Researcher: The target is AlkB, an alpha-ketoglutarate-dependent dioxygenase from Actinomycetes, and the binder is a 66-residue minibinder.

Target: MPETSGQLPFDGDPPTDPQPPPGSSLNPPPSRSPNPLPCPAAAPPPEAGAVPVPVPGLIHVGDWLGPEARAELLAEIDAAPWSTPLRRRVQHYGHRYDYGRRGVTADVRSTVPPLPVWARRMAARLVREEFLDRAAEQVIVNEYEPGQGISAHVDSVPEFGPVVAAVSLGSRCLMDFTHPGDGTRLAVPLAPGDLLVLTGPARFTWRHAIAARKSDPGATGRVPRGRRVSVTFRTLARPDRA

Starting design: MSEEEIREAVEEFYKNPELLENKKNPKYKKHMKVIEEIAKKEGVSIVMNIELNLFLGDLEYKYLGE

Modelled complex:
């Protein structure tokens, strides 16, 4: 029962996890959304013989943007100014990012442009398709060249809402999800045009990373990475202290 | 700071990413000081959590990678 393909019923949490404790397991299954499962609501009960392979609460929608839409989007992104604060190319849109403040910040004075039209349209689509319950308020575009990754993390809980959506453009890569309690690691392949939605444990518990390497393992050998662009949509946490 | 201090700091956050969420831990303070010194030497400013995660990814490639 693949979690990330084609059926996303709003049928609730997985209240009974068939995750067997690894009594003698030397390798939990790697690689464990229907659409939509945008909130940590109830999920369908797994069935006999079905082991939840994907990360709980992770929704993965293939070809969410078709080839023409993703090519047009990448062209619009590349026509806009890039910031290089870390020698990595980034674009920031929407609200200010430093709600949890880390003391003195070099960018505390900077304003970011509002969401461009393409981002507002995608944010509206994410709401219309019930991945988010309200339009994303912050959008980040990140570029990854071969060898570049991002360390394992959970997106800031005090700053951002309970669901994070990300769209992949350009080259494929693997995203690793690791569970902090038992070290389970699952690799999720991200293809151009894919939508990835982090809810529940995938948003709050599992850490996600992109390994800093120039190629990924594949079925018939390693697959070289090319240039990848990600677009991440987040709501702000209901700011009770803003 | 020595290359060994750098590798230790990068490896510690790589192996124990939860440490990044515990800023009062003495290990966090020790190793983050190293990361901040590298950022200062490279002329980069780390303001937001995502910038830190991207920077750590680059350091993992440089000091721990293949």
């Amino acid at each position: 029962m693949p979690e990330t393909s084609g059926q996303l019923p709003f049928d609730g949490d997985p209240p009974t996890d068939p995750q067997p404790p690894p009594g003698s397991s030397l390798n939990p299954p790697p690689s464990r959304s229907p659409n939509p499962l945008p909130c940590p609501a109830a999920a369908p009960p797994p069935e006999a013989g079905a082991v939840p392979v994907p990360v709980p609460g992770l929704i993965h929608v293939g070809d969410w943007l078709g080839p023409e839409a993703r090519a047009e989007l990448l062209a619009e992104i590349d026509a806009a100014p890039w910031s290089t604060p870390l020698r990595r190319r980034v674009q920031h849109y929407g609200h200010r990012y430093d709600y949890g403040r880390r003391g003195v910040t070099a960018d505390v004075r900077s304003t970011v442009p509002p969401l461009p039209v393409w981002a507002r349209r995608m944010a509206a689509r994410l709401v219309r398709e019930e991945f988010l319950d309200r339009a994303a308020e912050q959008v980040i575009v990140n570029e990854y060249e071969p060898g570049q990754g991002i360390s394992a993390h959970v997106d800031s809980v005090p700053e951002f809402g309970p669901v994070v959506a990300a769209v992949s453009l350009g080259s494929r890569c693997l995203m690793d999800f690791t569970h902090p309690g038992d070290g389970t690691r699952l690799a999720v392949p991200l293809a151009p045009g894919d939508l990835l939605v982090l809810t529940g444990p995938a948003r709050f518990t599992w850490r996600h990373a992109i390994a800093a390497r120039k190629s990924d393992p594949g079925a018939t050998g390693r697959v070289p990475r090319g240039r990848r662009v990600s677009v991440t949509f987040r709501t702000l946490a209901r700011p009770d202290r803003a | 700071m020595s290359e060994e201090e750098i590798r230790e700091a990068v490896e510690e956050f790589y192996k124990n990413p939860e440490l990044l969420e515990n800023k009062k831990n003495p290990k966090y303070k020790k190793h983050m000081k190293v990361i901040e010194e590298i950022a200062k030497k490279e002329g980069v400013s780390i303001v937001m959590n995502i910038e830190l995660n991207l920077f750590l990814g680059d350091l993992e490639y440089k000091y721990l990678g293949e």

Where is the site?

Modeller: Mostly on target loops, around L86 to R88, Y97 and G147 to H153, with strand residues such as I140 and R207. All structures and outcomes here are computed, not measured. Each step makes a replacement in the best design so far and is compared with that design.

Researcher: True or false: V47D would cost the binder some binding.

Modeller: False; it is predicted to gain, and D47 stays. The binder's loop valine only grazes target T105, whereas aspartate forms a salt bridge with target R102. That charge pairing may explain the gain, though the binder also moves, and its E60 replaces N53 in side-chain hydrogen bonding to target S151.

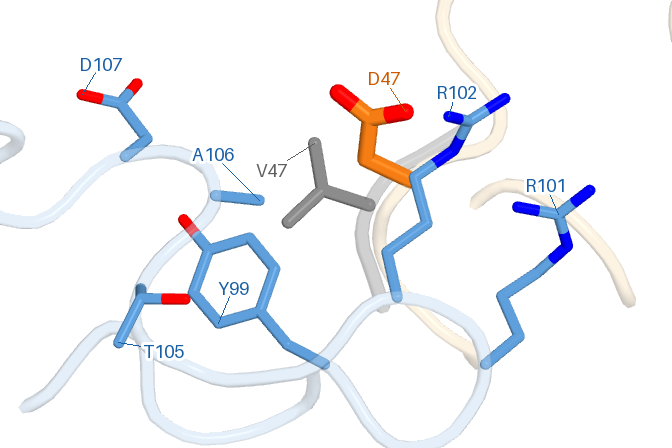
V47D near target R101, R102 and T105, with the old side chain gray, the new one orange and target residues blue. Only one of the repeated predictions is pictured each time, with dashes for its possible hydrogen bonds; the text counts only contacts that most of the models share.

Researcher: What's the verdict on E21Y?

Modeller: Unfavourable, with weaker predicted binding, so E21 remains. In this design the helix 2 glutamate just brushes target V154, and tyrosine only skims target H153, V154 and R207. Removing negative charge near R207, its salt-bridge partner in the starting design, may be the cost.

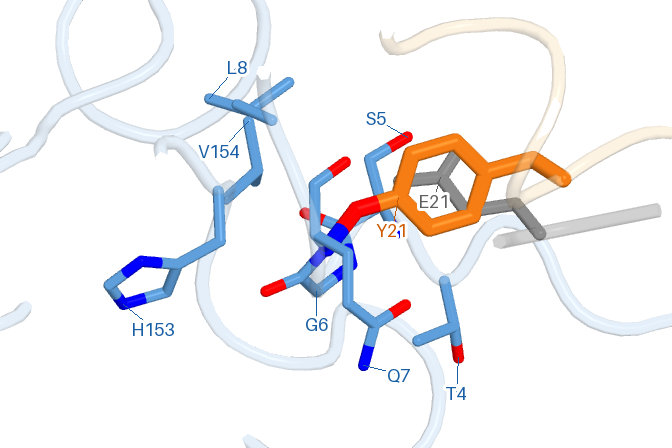
E21Y with target H153 and V154.

Researcher: Does I50D reduce binding?

Modeller: No, it increases predicted binding and is carried forward. The isoleucine, in helix 4, rests against target I140 and N142, and its backbone hydrogen-bonds to target D98. Aspartate trades these for a salt bridge with target R234 as the binder resettles. Pairing that charge seems worth more than the hydrophobic contact.

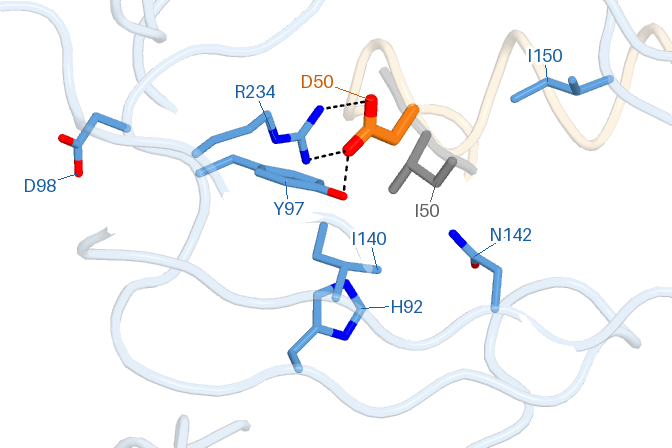
I50D among target I140, N142 and R234.

Researcher: Would M48Q make the binder better?

Modeller: Probably not; it looks worse in the prediction and is dropped. The loop methionine lies against target Y97, while glutamine lies against target R96 instead. Neighbouring binder residues I46 and D47 also lose contacts with target R101. Leaving the tyrosine ring plausibly unsettles this loop.

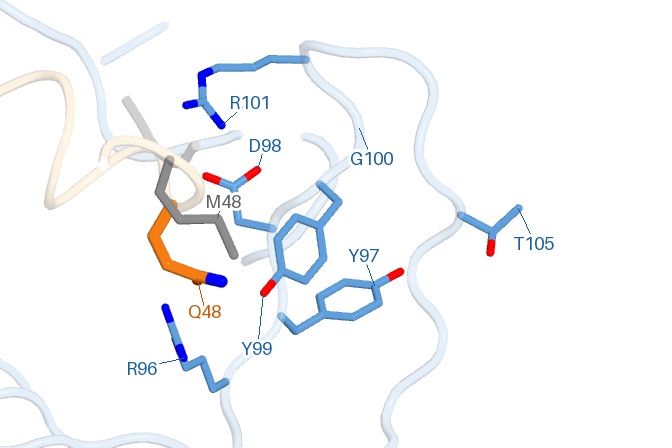
M48Q near target R96, Y97 and R101.

Researcher: Which direction does affinity move with L56E?

Modeller: Sharply downward in the prediction, so L56 stays. This helix 4 leucine hardly reaches target S151, yet with glutamate the model cannot place the binder reliably. So light a contact doesn't explain the loss.

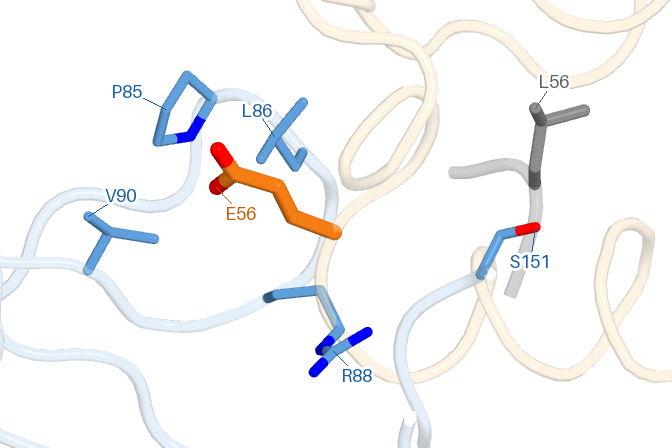
L56E laid onto the earlier design's pose, with target L86, R88 and S151.

Researcher: Would you expect M48H to help the binder engage?

Modeller: Yes, it should help, and it joins the best design so far. Histidine keeps methionine's contact with target Y97, adds target Y99 and hydrogen-bonds to target E159. A ring with polar nitrogens seems suited to this aromatic and acidic patch. The binder shifts, giving up contacts with target R101, while its D47 and E51 engage Y99.

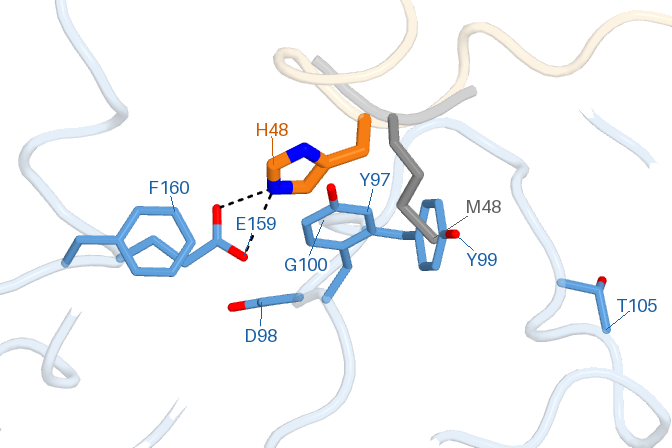
M48H with target Y97, Y99, E159 and F160.

Researcher: True or false: N49D would cost some binding.

Modeller: False; predicted binding is about the same, and N49 remains. The helix 4 asparagine has no lasting target contact, and aspartate merely grazes target S156. The added charge apparently finds no partner.

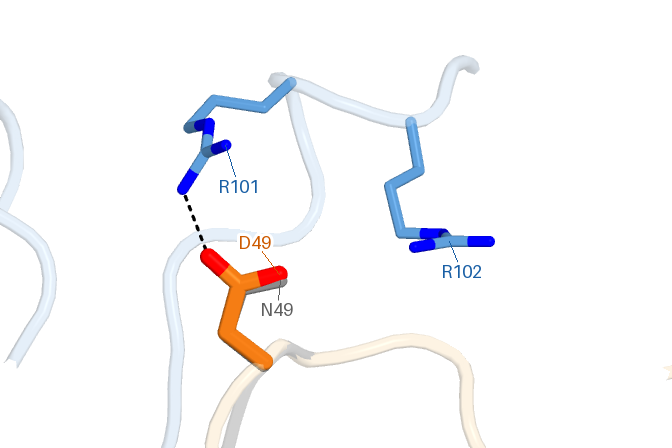
N49D with target R101 and R102.

Researcher: What's the verdict on V44M?

Modeller: Favourable: predicted binding improves, and M44 is kept. The loop valine scarcely reaches target R87, while methionine settles against both L86 and R87, probably thanks to its longer, flexible side chain. As the binder adjusts, its L54 also meets L86, and its E42 backbone hydrogen-bonds to R87.

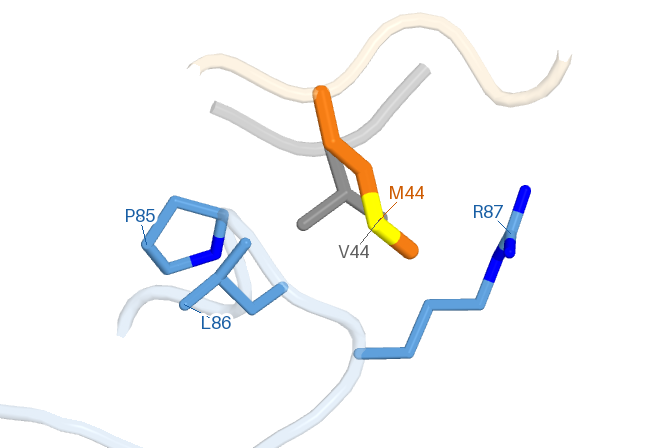
V44M beside target P85, L86 and R87.

Researcher: Does P17G reduce binding?

Modeller: Yes, the model has it falling steeply, so P17 stays. This helix 2 proline leans on target R207, which glycine hardly reaches. The binder moves, and its H48 and D50 lose contact with target Y99 and Y97, respectively. Proline's packing and its backbone rigidity could both matter.

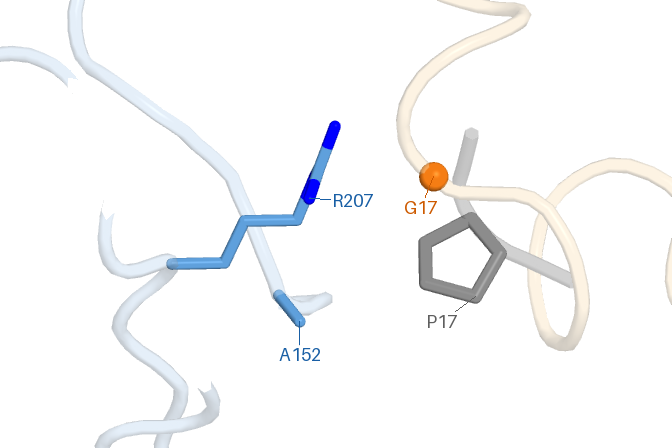
P17G with target A152 and R207.

Researcher: Would L56M make the binder better?

Modeller: Probably not; it looks far worse in the prediction and is discarded. Leucine now sits against target S151, but methionine only brushes it, and binder E60 and Y61 lose hydrogen bonds to target S151 and K214. Since glutamate also fares badly here, leucine's branched shape may help seat helix 4.

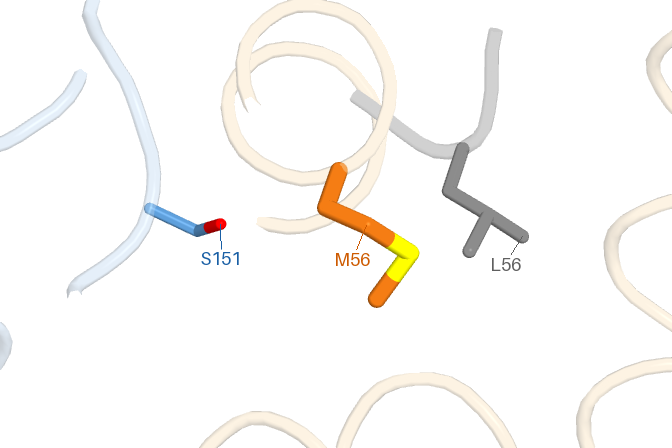
L56M next to target S151.

Researcher: Which direction does affinity move with E51I?

Modeller: Far downward, as modelled, so E51 remains. This helix 4 glutamate lies against target Y97 and Y99 and hydrogen-bonds to Y99. With isoleucine, no dependable binding arrangement emerges. Its side chain cannot accept a hydrogen bond, which may be the problem.

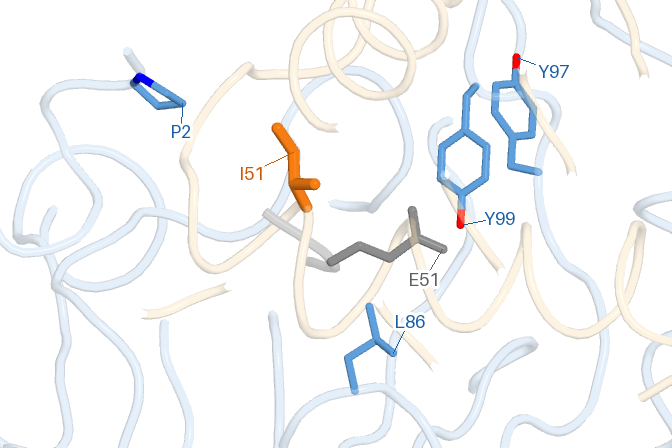
E51I with target L86, Y97 and Y99.

Researcher: Would you expect E42Y to help engagement?

Modeller: No, it should hinder it greatly, and it is dropped. The helix 3 glutamate holds target R87 through a salt bridge and a backbone hydrogen bond. Tyrosine keeps only the backbone bond, suggesting that the charge matters. Binder D47 and H48 also slip off target Y99.

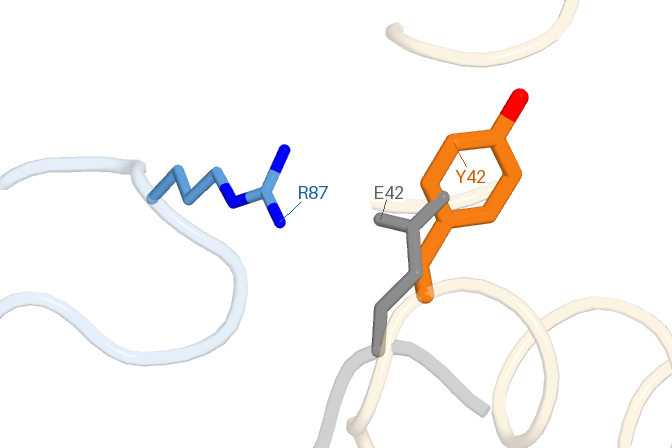
E42Y by target R87, with the old binder laid onto the new pose.

Researcher: True or false: D58I would cost some binding.

Modeller: True, much of the predicted binding is lost, so D58 stays. This helix 4 aspartate forms a salt bridge with target R88, and with isoleucine the binder's placement becomes uncertain. A hydrocarbon side chain presumably leaves the arginine without its counter-charge.

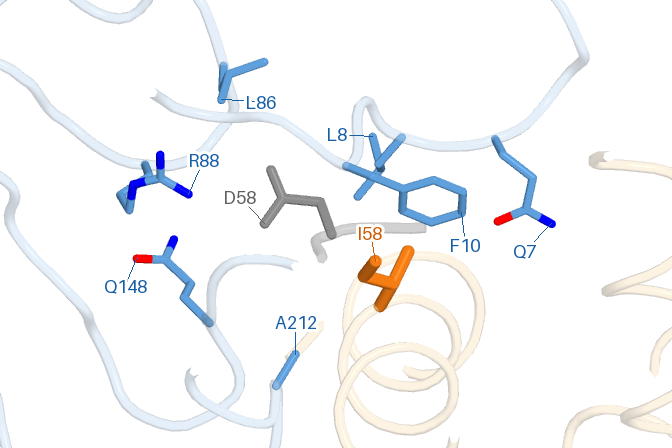
D58I with target L86, R88 and Q148.

Researcher: What's the verdict on Y61M?

Modeller: Neutral. Predicted binding is essentially unchanged, and Y61 remains. Both side chains lie against target G147, A212 and K214, but only tyrosine hydrogen-bonds to K214. Covering that surface from helix 4 appears to count for more than the bond.

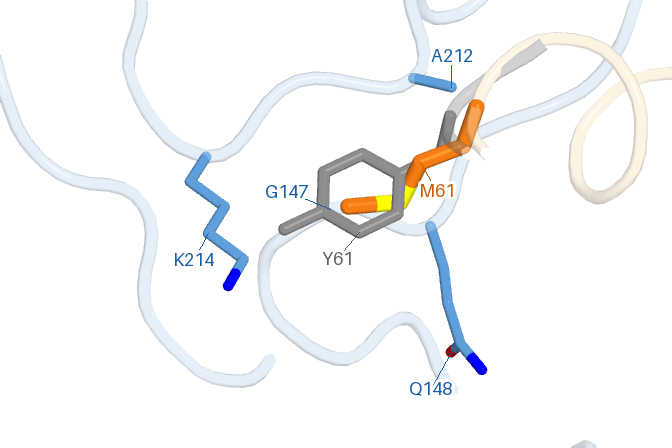
Y61M among target G147, A212 and K214.

Researcher: Does F55W reduce binding?

Modeller: Yes, predicted binding drops sharply, so F55 stays. The helix 4 phenylalanine only skims target L86, and tryptophan presses more fully against it. But the binder shifts: its D47 and H48 leave target Y99, and H48 loses its hydrogen bond to target E159. The larger ring may gain local contact at the loop's expense.

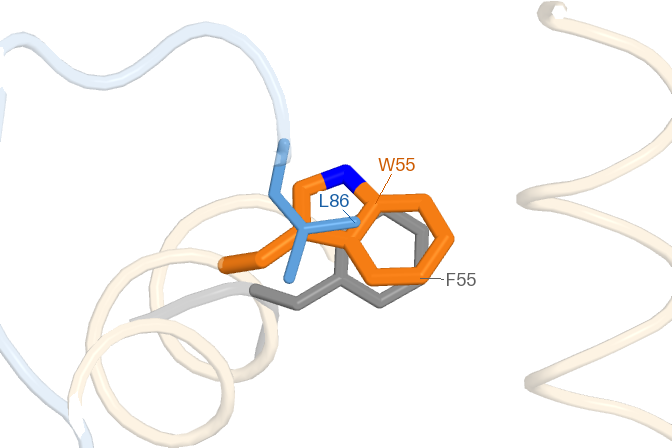
F55W beside target L86.

Researcher: Would E42W make the binder better?

Modeller: Probably not; the prediction looks far worse, and E42 stays. Tryptophan loses glutamate's salt bridge and backbone bond to target R87 and makes no consistent contact of its own. Binder D47, H48 and E51 also lose interactions with target Y99. As with tyrosine, an uncharged ring seems a poor substitute for the acid.

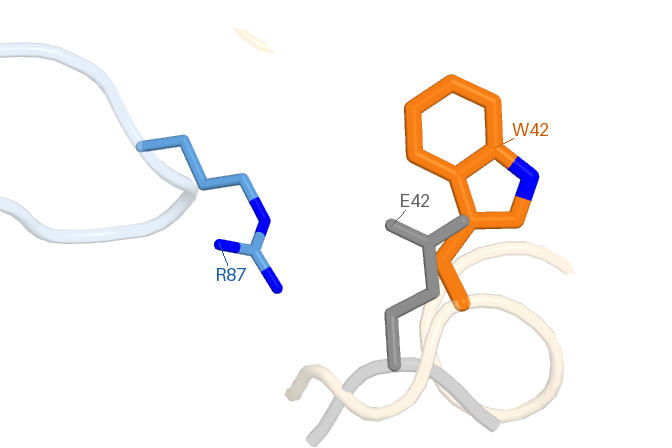
E42W near target R87.

Researcher: Which direction does affinity move with D50L?

Modeller: Steeply downward in the model, so D50 is retained. Aspartate now hydrogen-bonds to target Y97 as well as pairing with target R234. Leucine does neither, only grazing target H92, N142 and I150 as the binder moves. Like the original isoleucine, it fares worse than aspartate, so this spot appears to favor negative charge.

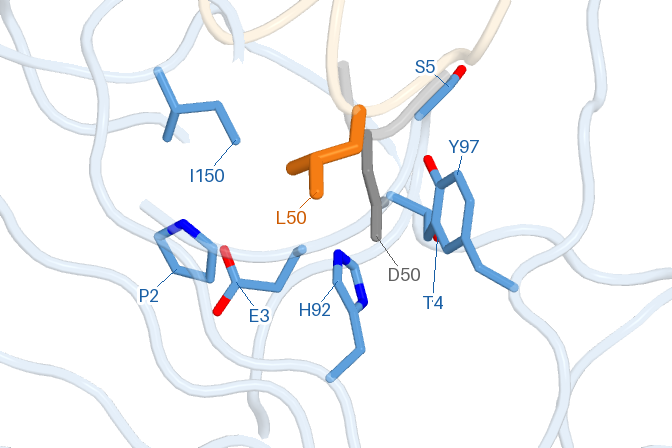
D50L with target H92, Y97 and I150.

Researcher: Which design comes out best overall?

Modeller: The one carrying V44M/D47/H48/D50, or, written fully against the start, V44M/V47D/M48H/I50D. It is predicted to bind far better than the starting design, with a confidently modelled interface.

Final design: MSEEEIREAVEEFYKNPELLENKKNPKYKKHMKVIEEIAKKEGMSIDHNDELNLFLGDLEYKYLGE

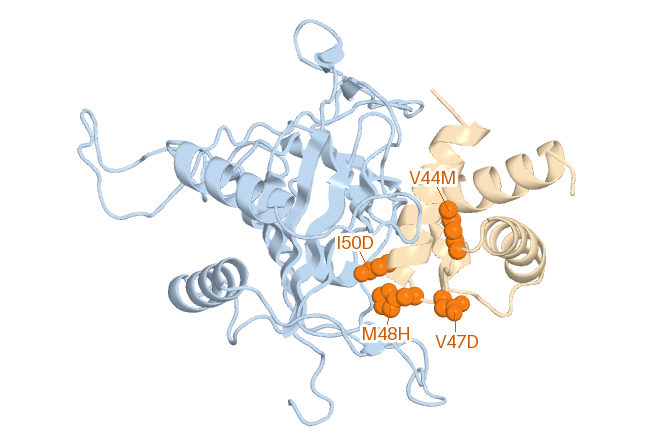
The whole final complex, with the target pale blue, the binder pale orange and side chains that differ from the start as orange spheres.

Researcher: What does this target want from a binder?

Modeller: The predictions favor acids facing its arginines: binder E42 at R87, D50 at R234, D58 at R88 and, less directly tested, E21 at R207. Around the target's Y97 and Y99, they favor binder H48, which also bonds to target E159, and E51 as a hydrogen-bond acceptor. Aspartate is preferred to valine at binder position 47, although it ends up against target Y99 rather than R102.

For nonpolar contact, they favor binder M44 against target L86 and R87, P17 against R207, and L56 against S151. Binder N53 and L54 also carry contacts around target I150, but are untested. Binder position 49 tolerates aspartate, and 61 tolerates methionine.

They disfavor swapping those interface acids for hydrophobic or aromatic residues, along with glycine at binder position 17, glutamine at 48, tryptophan at 55, and glutamate or methionine at 56. Extra local contact is not expected to help if it pulls the binder's loop off the target's tyrosines.